Student: The target is the Fe-S protein assembly co-chaperone HscB from Phycisphaerae.

Target sequence: MDSPLFCGGCHTLHPAEGLNLFQIFEMAPSFDIDQAELRRRYLRSSRAIHPDHNGDSASAAALSLRTSAKLNEAFRVLSNPLSRAEYLLELAGGESSAADKSVPQDVLTRTLMLREEIEEARLAGDAERLQSAGAEVERLRDEALKVVAELARHLPATDLVRKQLRQKLNAVKYYQKLAESL

Starting minibinder: QPLSGGEFRRLLKRYLPDQWDNWQKALASMGPSRLDRLYSRFDPEEILREYGSDEDAEDYRRRYR

This is the structural model for those sequences.
Amino acid sequence: MDSPLFCGGCHTLHPAEGLNLFQIFEMAPSFDIDQAELRRRYLRSSRAIHPDHNGDSASAAALSLRTSAKLNEAFRVLSNPLSRAEYLLELAGGESSAADKSVPQDVLTRTLMLREEIEEARLAGDAERLQSAGAEVERLRDEALKVVAELARHLPATDLVRKQLRQKLNAVKYYQKLAESL
Amino acid sequence: QPLSGGEFRRLLKRYLPDQWDNWQKALASMGPSRLDRLYSRFDPEEILREYGSDEDAEDYRRRYR
Repeated sequence: MDSPLFCGGCHTLHPAEGLNLFQIFEMAPSFDIDQAELRRRYLRSSRAIHPDHNGDSASAAALSLRTSAKLNEAFRVLSNPLSRAEYLLELAGGESSAADKSVPQDVLTRTLMLREEIEEARLAGDAERLQSAGAEVERLRDEALKVVAELARHLPATDLVRKQLRQKLNAVKYYQKLAESL
Repeated sequence: QPLSGGEFRRLLKRYLPDQWDNWQKALASMGPSRLDRLYSRFDPEEILREYGSDEDAEDYRRRYR
């Protein structure tokens, strides 16, 4: 059987390591993807690499497990719009979150003010203020995700657009961490 | 233990140098009363976990706790 993860003629492991995550599913890199088609391709590939289809030896079982792990990771990354945008930025040559942790100044100001409001509401036992702060965090996160989607649709784009996307992805992370503290 | 404003700014500059200009602007946009509350309530380890990395927070913990 032949696919991006399996050479039916040679059984070499190295071609799989050279594939980007979109290539694993034979899809073009894009922020806008057919999620149902992605899921269909995932299920089809998952069945094809199952040990029952690839022989009974220990080495065939080990290959099936490693390939299955790679397939699951690819599906997880591409199924989520945030991780999909992160990956598309990486493919375009943009910086990772580890290499560039920056956010716009207004994001720092807003998150610091929200952290103070949340702490004050907790100390006062004020559930209504906590709920209002949580709603504001969710609103800011949702707005940032919309901007992420718009910027990611223009990739590979310019260095400026890639920097803006990096900063907005970092902002989403700040808002998510703040929401999780509630 | 809460840090003074000076100590907090030094921590940000040490661990988050690429963000330092934006942090200065953000802190400067706050009034003195709000800053005093922030400094008295912020845990440096939590700030480094949120705005930096788990590694930064663990390094701070080892050096200063």

All structures and outcomes here are computed predictions, untested by experiment.

Tell me plainly whether F42→L + I47→L is predicted to help or harm binding. The binder's loop residue F42 rests on target R115, which I47 only grazes.

Tutor: Neither, really, so the starting design remains the incumbent. L42 only brushes R115 and L47 makes no lasting contact, but binder L38 now meets target L112, perhaps compensating.

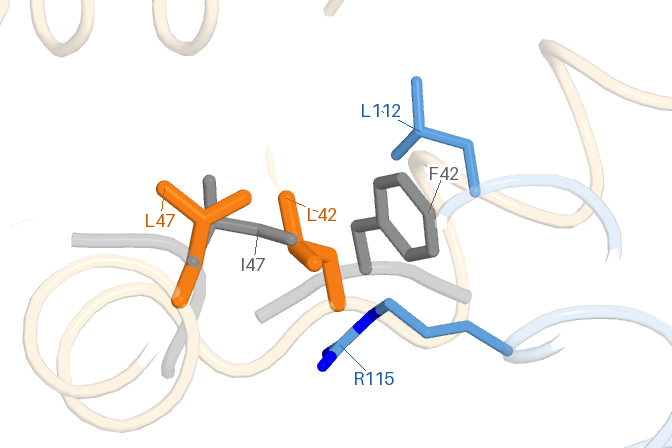
F42→L + I47→L near target L112 and R115, with old side chains gray, new ones orange and target residues blue. Here and below, any dashes link polar atoms that lie close in one sampled model; only those that persist from model to model count as bonds in the text.

Student: R34, in binder helix 3, lies against target M113 and forms a salt bridge with E116. Would R34→N disrupt predicted binding?

Tutor: Yes, it weakens. N34 hardly reaches M113, and binder R41 loses its bridge to E120. Short, neutral asparagine probably cannot replace arginine's reach and charge.

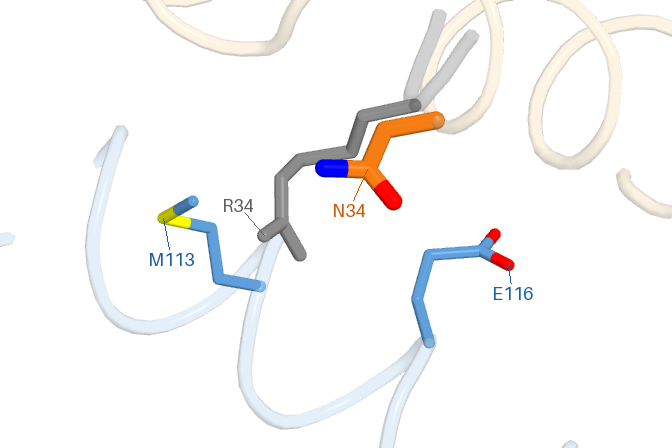
R34→N beside target M113 and E116.

Student: Nearby, binder R37 pairs with target E116 and E120. Where does R37→Y land relative to the incumbent?

Tutor: Below it, in the predictions. Y37 leans on E116 without either salt bridge, while binder R41 switches from E120 to E119. This acidic patch seems to prefer a positive charge at 37.

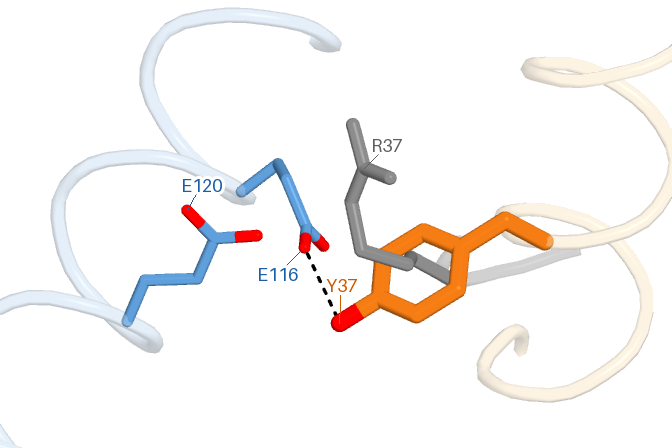
R37→Y beside target E116 and E120.

Student: Is Q19→M + R34→D + Y51→W expected to help or harm? Q19 hydrogen-bonds to target Y174 and K101's backbone, R34 bridges to E116, and Y51 nestles among L108, T111, R115 and Y174.

Tutor: It harms predicted binding badly, and no reliable pose emerges. Aspartate may repel E116, methionine lacks Q19's polar group, and tryptophan may be too bulky, but their effects cannot be separated.

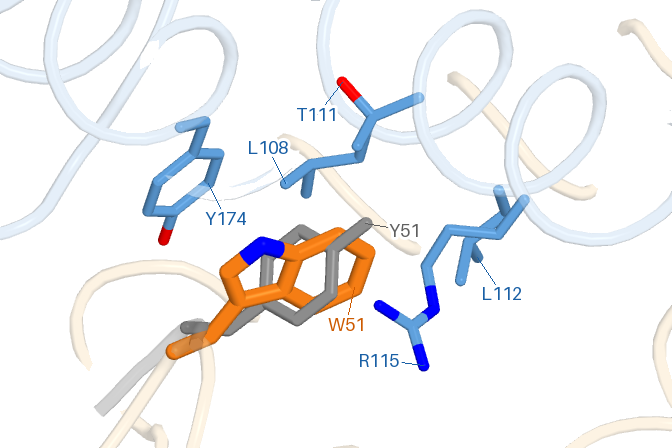
Y51→W among target L108, T111, L112, R115 and Y174.

Student: Would I47→H + Y51→L, in helix 4, disrupt modelled binding? I47 skims target R115, and Y51 adds hydrogen bonds with T111 and Y174 to its packing.

Tutor: Yes, it suffers. Both new residues touch Y174, but tyrosine's other contacts vanish, as do the bridges to E120. Binder D18 gains contacts with K101 and S102. Losing the tyrosine is a plausible cause, though H47 may contribute.

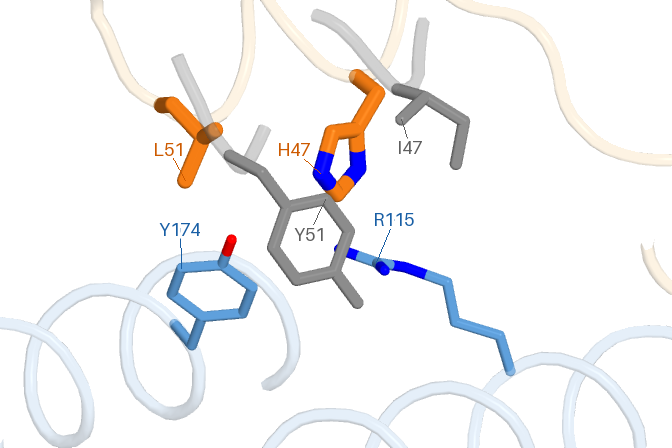
I47→H + Y51→L near target R115 and Y174, with the old binder laid onto the new pose.

Student: A26, in binder helix 2, sits against target T109. Where does A26→N land?

Tutor: Far below the incumbent, with no dependable predicted pose. The helices probably approach too closely here for a larger, polar side chain.

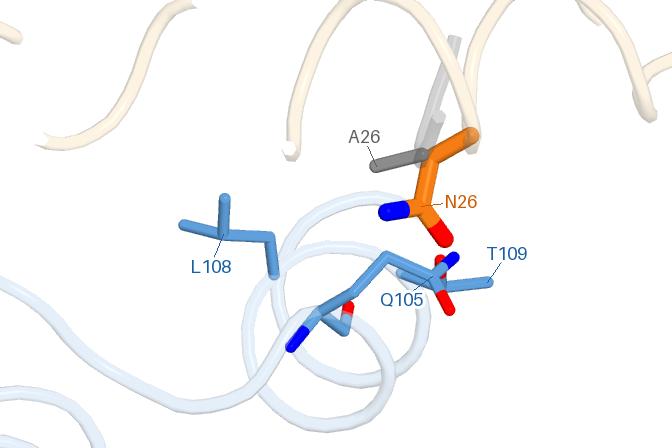
A26→N near target Q105, L108 and T109, with the mutant laid onto the earlier design's pose.

Student: Does M30→L + R34→L + G52→Q help or harm in the predictions? M30 contacts target L112, R34 holds M113 and E116, and G52 just brushes K101.

Tutor: It harms greatly, leaving the binder's placement uncertain. Removing R34's charge again is a suspect, but either companion swap could matter too.

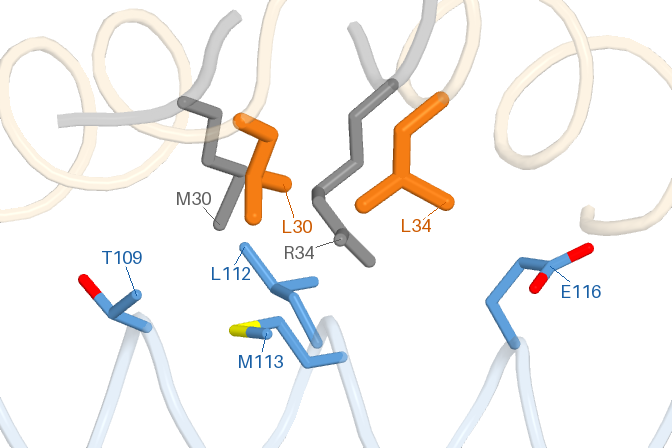
M30→L + R34→L near target T109, L112, M113 and E116.

Student: Would R37→W + F42→I + E46→M disrupt predicted binding? R37 bridges to target E116 and E120, F42 rests on R115, and E46 grazes it.

Tutor: Yes, it declines. W37 lies against R115 and E116 and hydrogen-bonds to E119, M46 meets R115, and I42 barely reaches L112. Binder R41 also gains a bridge to E119. As with tyrosine, the new contacts may not repay R37's lost bridges, though this mutant doesn't isolate that.

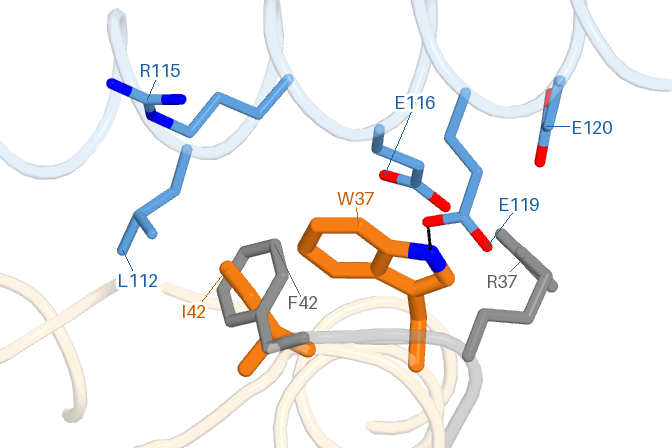
R37→W + F42→I near target L112, R115, E116, E119 and E120.

Student: Where does D18→E + K25→E + Y51→W land? D18 skims target A99, K25 lies on Q105, and Y51 fills its niche between L108 and Y174.

Tutor: Far below the incumbent, without a credible modelled pose. Both mutants carrying W51 fare this way, suggesting crowding, but both include other swaps, here a charge reversal at 25.

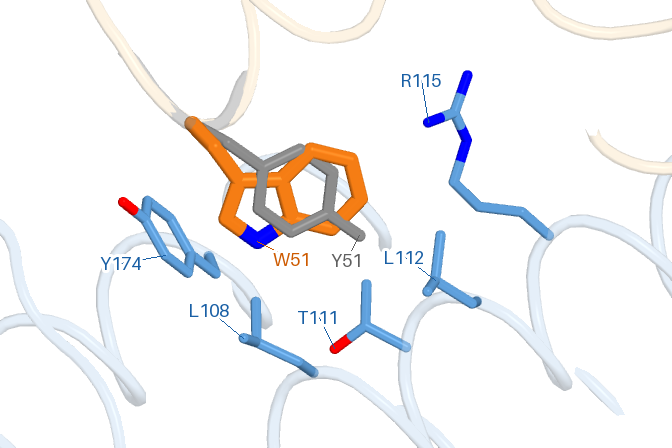
Y51→W surrounded by target L108, T111, L112, R115 and Y174.

Student: Is L38→I + F42→L predicted to help or harm? L38, in helix 3, hardly touches target L112, and F42 sits on R115.

Tutor: It helps, and this mutant becomes the incumbent. I38 packs against L112 and E116, L42 against L112 and R115, and binder G52 gains a backbone hydrogen bond to K177. The pair probably covers hydrophobic L112 better. F42→L brought no gain alongside I47→L, so I38 or the combination may be responsible.

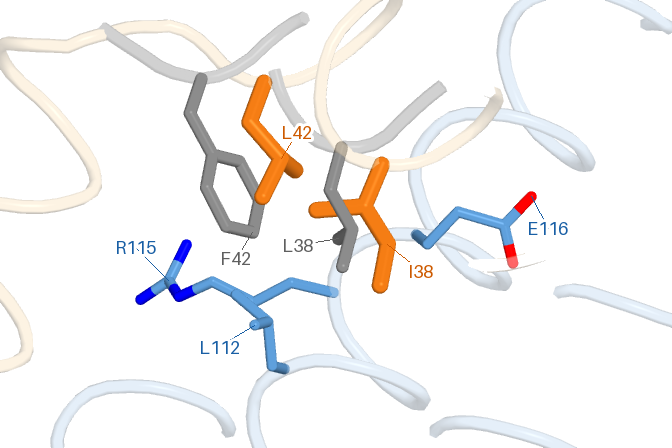
L38→I + F42→L beside target L112, R115 and E116.

Student: F8, in binder helix 1, makes only glancing contact with target L112. Would F8→T disrupt modelled binding?

Tutor: Yes, severely, and no trustworthy pose remains. So slight a contact doesn't explain that. The ring may support the binder's own core, which small, polar threonine would fill poorly.

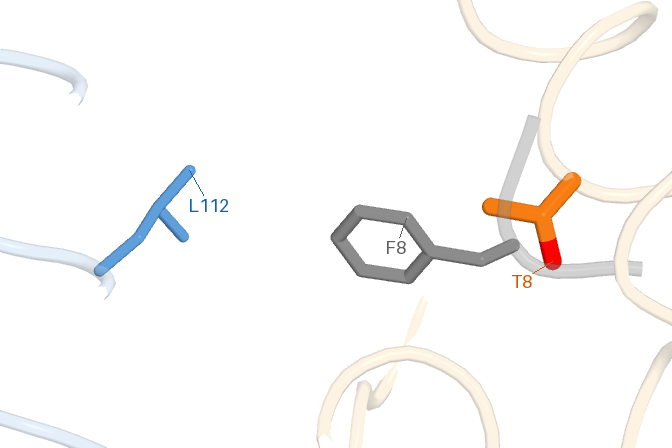
F8→T near target L112.

Student: M30, in helix 2, now touches target T109 and L112. Where does M30→I land?

Tutor: Above the incumbent in the predictions, so it takes over. I30 contacts T109 and M113, binder S29 hydrogen-bonds to T109, and R34 to M113's backbone. Binder W23 loses its contact with L112, and G52 its bond to K177. A compact, branched hydrophobe may seat this helix better.

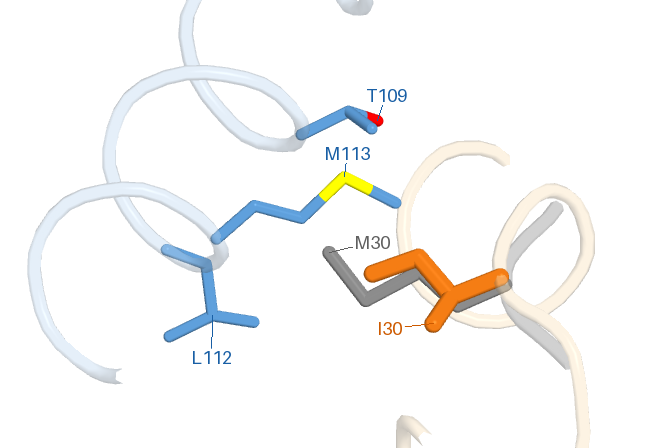
M30→I beside target T109, L112 and M113.

Student: Should we expect N22→Y + W23→N + K25→H to help or harm? N22 hydrogen-bonds to target V103's backbone, W23 covers L108, and N22 and K25 both touch Q105.

Tutor: Expect serious harm, with no convincing pose. Removing both an amide that bonds to the backbone and a large hydrophobic ring could explain it, but no single swap can be blamed.

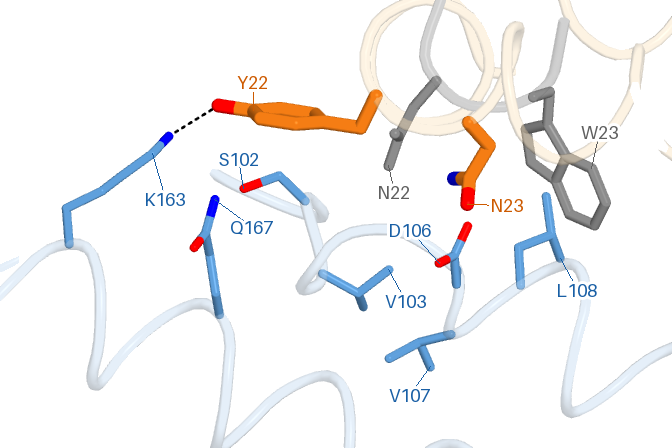
N22→Y + W23→N near target S102, V103, D106, V107 and L108.

Student: Would L11→M + L27→F + R41→I disrupt predicted binding? L11 has no persistent target contact, L27 grazes L112, and R41 touches E119 and L123 while bridging to E120.

Tutor: No, it enhances it, giving a new incumbent. I41 lies against R115, E116 and E119, presumably along their nonpolar stems. Binder W23 and I30 gain contact with L112, and R34 packs against E116, while Q19 and S29 lose hydrogen bonds. M11 and F27 still make little or no target contact but might adjust the core, so the credit stays with the trio.

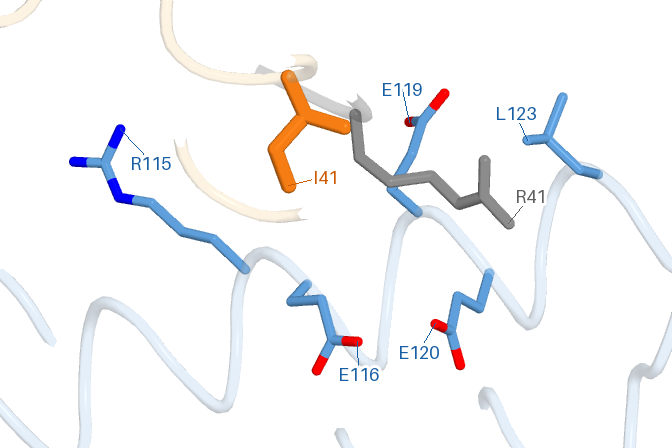
R41→I near target R115, E116, E119, E120 and L123.

Student: Binder I30 now rests on target T109, L112 and M113. Where does I30→R land?

Tutor: Far below the incumbent, with no settled pose predicted. A long, charged side chain likely fits poorly against this mostly nonpolar patch.

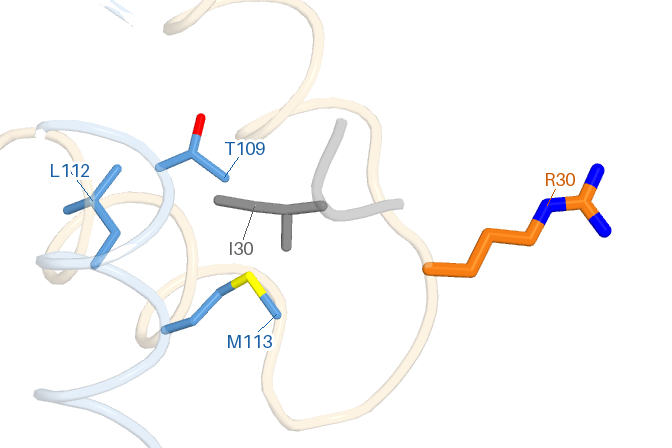
I30→R near target T109, L112 and M113, with the mutant laid onto the earlier design's pose.

Student: Which design comes out best overall?

Tutor: The one carrying L11→M + L27→F + M30→I + L38→I + R41→I + F42→L. It is predicted to bind far better than the start, with a confidently modelled interface.

Its sequence is: QPLSGGEFRRMLKRYLPDQWDNWQKAFASIGPSRLDRIYSILDPEEILREYGSDEDAEDYRRRYR

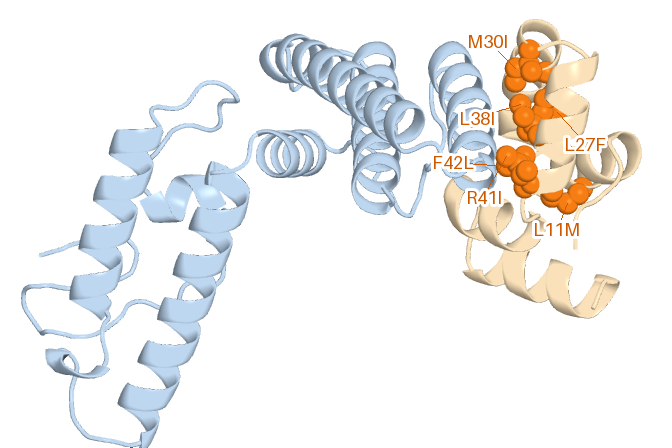
The final complex, with the target pale blue, the binder pale orange and side chains that differ from the start as orange spheres.

Student: What does this target want from a binder?

Tutor: The predictions favor hydrophobic cover over target L108, T109, L112 and M113, supplied by binder W23, a small A26, I30, I38 and L42. Beside that, they favor arginines at 34 and 37 facing the acidic patch of E116 and E120, while 41 can be nonpolar. Binder N22 bonds to V103's backbone, E50 pairs with R115 and K177, and Y51 sits against L108 and Y174, although these were never varied alone.

They argue against a larger polar residue at 26, a positive charge at 30, and giving up the arginines at 34 or 37. Replacing Y51 looks risky, and F8 is worth keeping even though it scarcely meets the target.